# Interface substitutions in a minibinder against a PadR-like regulator

The target was a PadR-like family transcriptional regulator from Actinomycetes.

Target sequence: MTGPLLDVLEVLLEHAGGREKPYGWVIMKAVGRSGPTVYGVLDRLEEWGWVTGTWEELSEDEGRPRRRCYEVTPTGRVRAEALLMQRNRPARGFTLFRSPVSDGAR

Starting binder sequence: NKITKDEAYEISDYLYNEVLRIAEENGIKDRKLILAIHILALKRVLKHYNFVWPDMDYEEDEVTEEMVEEAKELIKKLGIDKIIEKLMQ

Folding the sequences together gives this model.
């Protein structure tokens, strides 16, 4: 549960400030893991309320199948950032920049 | 007859989305059962293309043998086998 879950969270946090929500193909390619592994993680994250999946909105003229897109929820963002920090895996750009708050000579 | 890793990602994403959509339309809410259906459907397509994904078989407490048997039946009942056949052409 730990490795794949943390990998998916990092990817989702990297996209949290972006214009488009990643769909499954994007996430799988970014983490380099199989579809079943990634979807099992995403399902669990949705069950926890950390992630929400929504069906893409397409115009009626777009005939392609709709894709399920994912984003972290506000609760999920806080929880995922804390978990990644606890595991010594500060997310690469899970905010637009690393915490700007400095508390001195650290 | 071979596929690339990128094509396997595309197949997996397409299958998952279709399985999830069909499950929702038919009132199936058990996400572990939906995952089992997806795994079985994907394995058939990837076997056809001789593609191997090392972490395909998720054997934790989330997917039981009983769920696997039910998933096989649902693939037939819900027409998911037709989607599998289309992907193998």
């Amino acid at each position: 549960m730990t490795g794949p879950l943390l990998d998916v969270l990092e990817v989702l946090l990297e996209h949290a400030g972006g214009r488009e929500k990643p769909y499954g193909w994007v996430i799988m390619k970014a983490v380099g893991r199989s579809g079943p592994t990634v979807y099992g993680v995403l399902d669990r994250l949705e069950e926890w309320g950390w992630v929400t999946g929504t069906w893409e909105e397409l115009s009626e003229d777009e005939g392609r199948p709709r894709r399920r897109c994912y984003e972290v929820t506000p609760t999920g963002r806080v929880r995922a950032e804390a978990l990644l920090m606890q595991r010594n895996r500060p997310a690469r750009g899970f905010t637009l920049f690393r915490s700007p708050v400095s508390d001195g000579a650290r | 007859n071979k596929i690339t890793k990128d094509e396997a990602y595309e197949i997996s994403d397409y299958l998952y989305n279709e399985v999830l959509r069909i499950a929702e339309e038919n009132g199936i809410k058990d996400r572990k059962l939906i995952l089992a259906i997806h795994i079985l459907a994907l394995k058939r397509v990837l076997k056809h293309y001789n593609f191997v994904w090392p972490d395909m078989d998720y054997e934790e407490d989330e997917v039981t043998e009983e769920m696997v048997e039910e998933a096989k039946e649902l693939i037939k009942k819900l027409g998911i086998d037709k989607i599998i056949e289309k992907l193998m052409q």

All structures here were predicted, and every outcome was computed from the modelled interface rather than measured.

## Helix 1 along the target's W25 and W55

The first variant, D13→S, had higher predicted affinity than the starting design and became the running best. On the binder's first helix, D13 had lain against target Y23, G24 and W25 and hydrogen-bonded to target Y39. Serine kept the W25 contact but lost the hydrogen bond. Lost contacts do not explain a gain, though burying a carboxylate here may have cost more than the bond repaid.

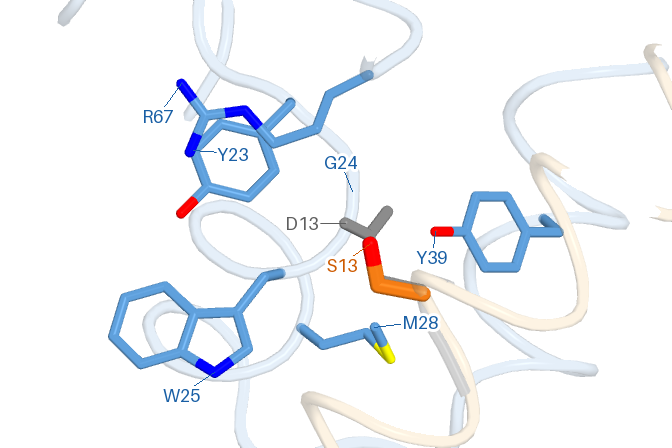
D13→S near target Y23, G24, W25 and Y39, with the old side chain gray, the new one orange and target residues blue. Here and below, any dashes link polar atoms that lie close in one sampled model; the text counts only contacts that most of the models share.

S12→Y + S13→F was strongly disfavored by the calculation. The binder's S12 had rested on target M28 and its S13 on target W25, but with both rings installed the binder could not be placed reliably. The helix probably lay too close to the target for that much bulk, although neither substitution could be blamed individually.

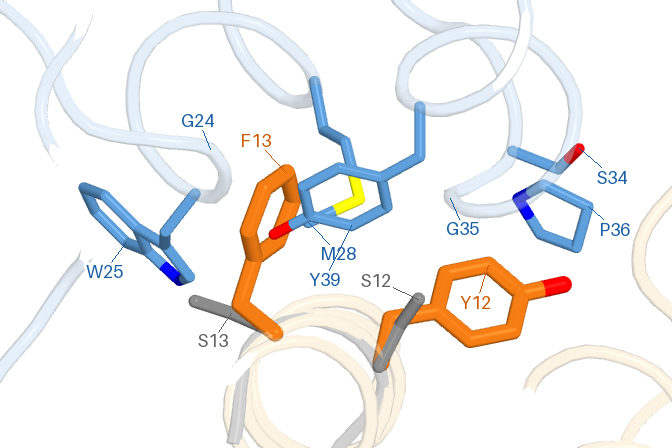
S12→Y + S13→F laid onto the earlier design's pose, near target G24, W25, M28 and Y39.

N17→D was predicted to strengthen binding and was carried forward. Asparagine had touched only target W55, whereas aspartate also met target R67 and R68 and hydrogen-bonded to the R68 backbone. Binder R21 gained a hydrogen bond to the target's R66 backbone, while binder Y16 lost one to target D43. A carboxylate plausibly suited this spot because it accepts backbone hydrogen bonds well and complements nearby arginines.

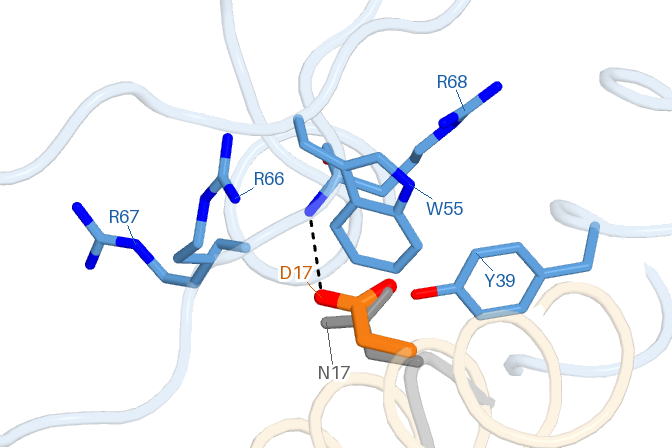
N17→D beside target W55, R66, R67 and R68.

Y14→M + E62→S left predicted affinity about the same and was not kept. Methionine gave up the tyrosine's contact with target P65, and binder E10 slipped off target W25. Position 62, in the binder's loop, had no lasting contact with either side chain. The P65 contact therefore seemed to contribute little.

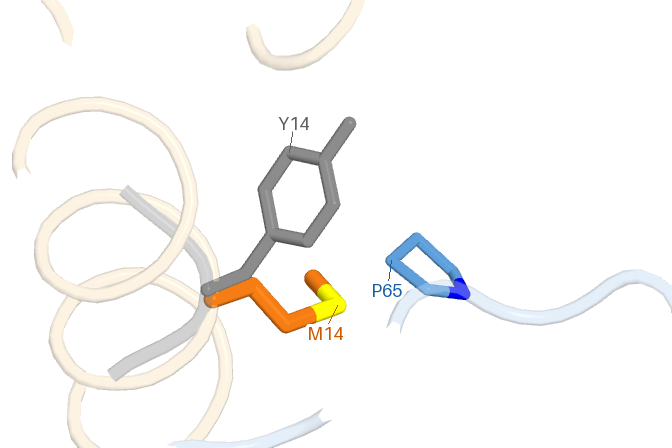
Y14→M beside target P65.

With D17→R + Y58→M, predicted affinity was far lower. Arginine still reached target W55 and R67, but hydrogen-bonded to the backbone of target P65 and R66 instead of R68. Binder R21 and E24 both lost their packing against target W55, and R21 lost its backbone hydrogen bond. In the binder's loop, methionine dropped the contacts Y58 had made with target P36, T37 and G40. A long cation among target arginines was a plausible cause, but the pairing left that uncertain.

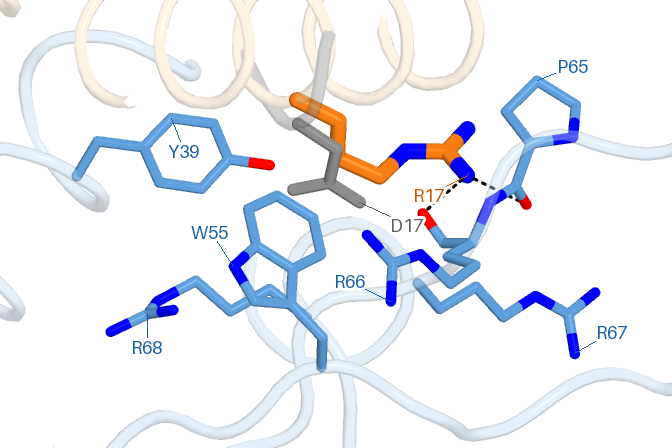
D17→R near target W55 and the stretch from P65 to R68.

E10→K + S13→L underperformed the running best in silico by a wide margin. Lysine stayed on target W25, and leucine added target Y23 to the serine's G24 and W25 contacts. However, binder S12 left target M28, and binder D17 lost both target R67 and its bond to the R68 backbone. Leucine may have wedged the helix away, consistent with the phenylalanine variant, although the charge reversal could also have contributed.

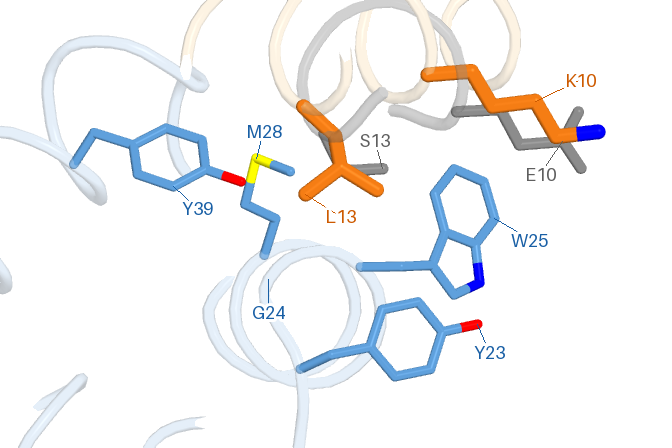
E10→K + S13→L near target Y23, G24 and W25.

## The flanks of helix 1 and the binder's loop

E24→D + M56→T made no clear difference to the calculation, so the running best stood. Binder E24 had packed against and hydrogen-bonded to target W55 while forming a salt bridge with target R68. The shorter aspartate only grazed W55, and threonine lost the methionine's contact with target P36. The contacts alone do not explain why these losses cost so little.

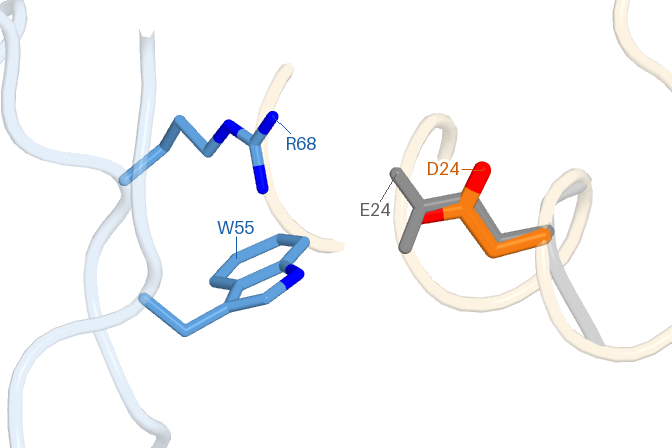
E24→D beside target W55 and R68.

E10→Y + D17→N was predicted to weaken binding. Tyrosine hardly reached target W25, and asparagine fell back to touching only target W55. The hydrogen bonds from binder positions 17 and 21 to the target backbone both disappeared. Because this reversed the earlier favorable substitution at 17, the missing carboxylate was the likeliest cause.

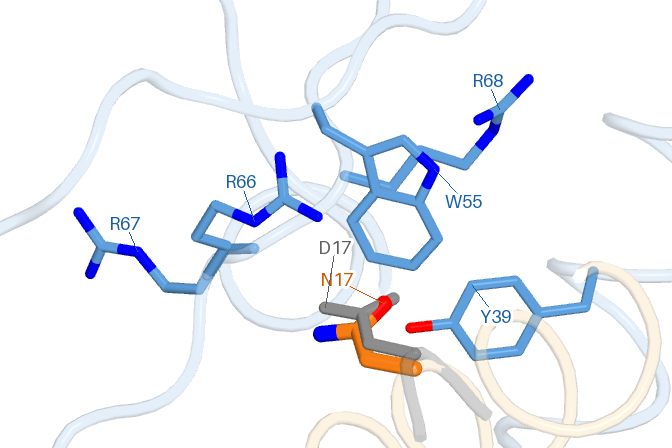
D17→N near target W55, R66, R67 and R68.

E10→M + Y58→R was predicted to be tolerated, without a gain, and was set aside. Methionine preserved the contact with target W25. Arginine lost the tyrosine's contacts with target P36, T37 and G40, while binder E59 picked up T37. Y58 thus looked dispensable, pointing toward D17→R as the main problem in the earlier variant that paired it with Y58→M.

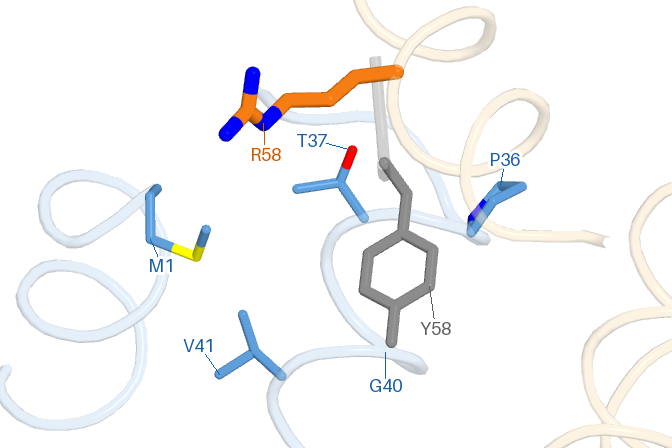
Y58→R near target P36, T37 and G40.

R21→Y performed on a par with the running best in silico and was not adopted. The ring lay against target W55 and R66 but lacked the arginine's hydrogen bond to the R66 backbone. Binder Y16 regained its bond to target D43, while binder E24 and H38 lost some packing. These gains and losses may have roughly cancelled.

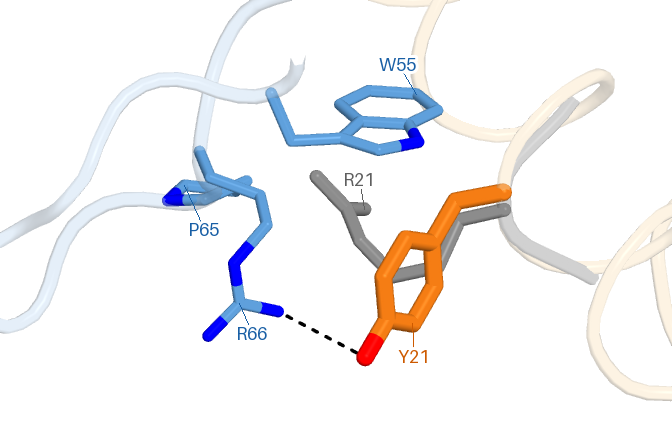
R21→Y beside target W55, P65 and R66.

The calculation disfavored D17→S. Serine retained only target W55, losing target R67 and R68 along with the backbone hydrogen bond. Binder R21 lost its bond to target R66, and binder E24 lost its W55 packing and R68 salt bridge on the target. As with asparagine, a neutral polar group seemed unable to replace the carboxylate, which may also have held its neighbors in position.

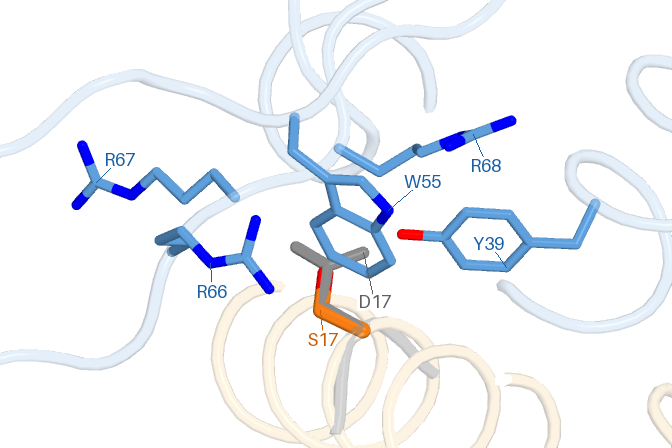
D17→S near target W55, R66, R67 and R68.

For D6→G + E60→Y, predicted affinity was essentially unchanged, and neither substitution was retained. Binder D6 had formed a salt bridge with target K29, and binder E60 another with target R44. Glycine merely brushed target W25, and tyrosine target G40. Salt bridges at an interface's edge often add little because water competes for the charges, and new contacts between binder D55 and target S34 may have compensated.

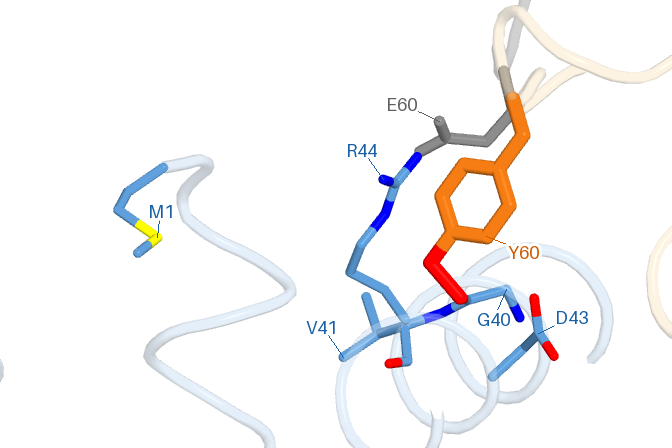
E60→Y near target M1, G40 and R44.

M56→K was neutral in the calculation, leaving the running best in place. This loop methionine had touched target P36, whereas lysine found no steady partner. Together with the threonine variant, this suggested that the interface did not depend on a hydrophobic side chain at binder position 56.

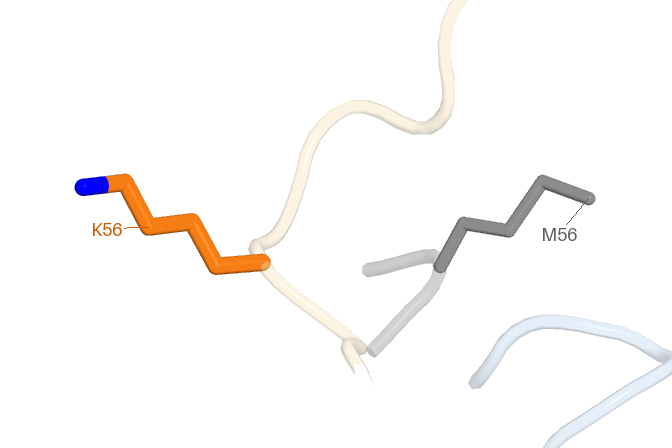
M56→K with the old binder laid onto the new pose and no target residue close enough to draw.

## Helix 2 and the surrounding contacts

H38→Y + W53→F outperformed the running best in silico and replaced it. On the binder's second helix, H38 had contacted target P36 and Y39, and tyrosine extended that coverage to target G35. In the loop, phenylalanine sat against target S34 as tryptophan had. A larger ring at 38 could suit the flat surface offered by glycine and proline, but neither substitution was tested alone, so the gain belonged to the pair.

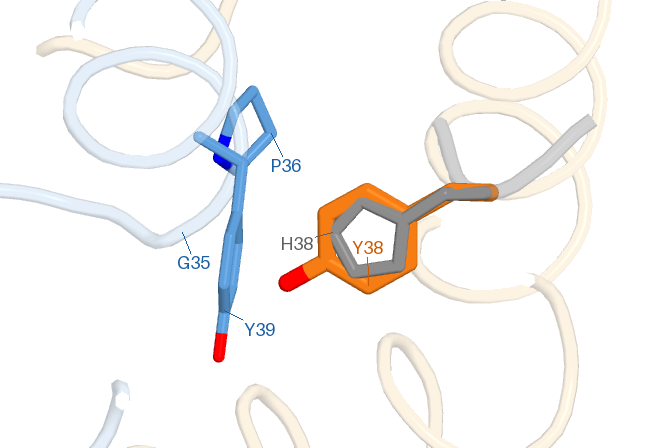
H38→Y beside target G35, P36 and Y39.

E10→V was predicted neither to strengthen nor to weaken binding, and was dropped. Valine rested on target W25 just as glutamate had, while binder E24 lost its salt bridge with target R68. Like the methionine variant, this implied that binder position 10 did not need a negative charge.

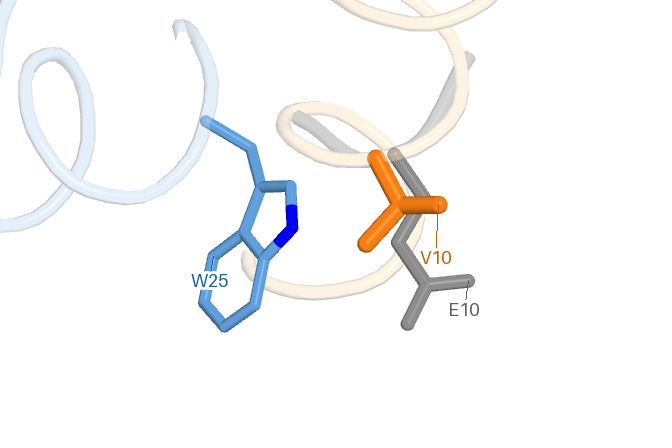
E10→V beside target W25.

R31→H + M56→S came out about level with the running best in silico and was not kept. On helix 2, R31 had formed salt bridges with target D43 and E46, but had also sat near the positive target R68. Histidine scarcely met D43, and serine lost the contact with target P36. Relief of the repulsion may have offset the lost salt bridges.

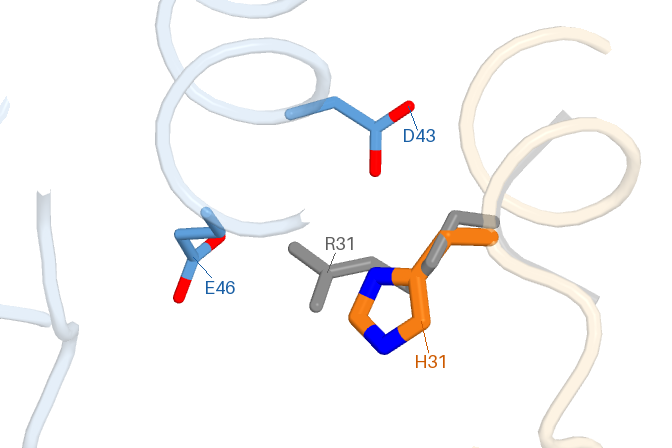
R31→H near target D43 and E46.

## The interface as a whole

The best design overall carried D13→S + N17→D + H38→Y + W53→F. Its predicted affinity was far higher than that of the starting design, and its interface was modelled with confidence.

Final binder sequence: NKITKDEAYEISSYLYDEVLRIAEENGIKDRKLILAIYILALKRVLKHYNFVFPDMDYEEDEVTEEMVEEAKELIKKLGIDKIIEKLMQ

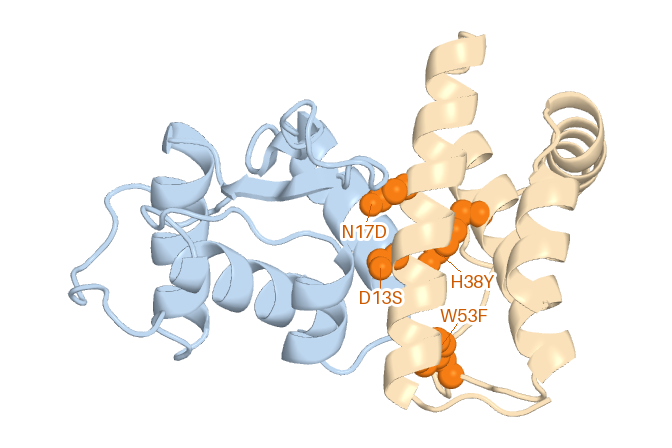
The final complex, with the target pale blue, the binder pale orange and the side chains that differ from the start as orange spheres.

The predictions most clearly favored aspartate at binder position 17, against target W55 and the R68 backbone, and a small, uncharged serine at position 13, beside target W25. They also favored binder Y38 and F53 together, covering the target's S34 to P36 stretch. Binder Y9, Y16, L20, L35, I39 and L42 supplied further packing, and binder D55 hydrogen-bonded to target S34 and T37, but none of these was varied.

Binder positions 6, 10, 14, 21, 24, 31, 56, 58, 60 and 62 each accepted at least one substitution with little predicted effect, sometimes despite losing a salt bridge. The calculation argued against neutral or positive side chains at 17 and, on the evidence of paired substitutions, against bulky ones at 12 and 13.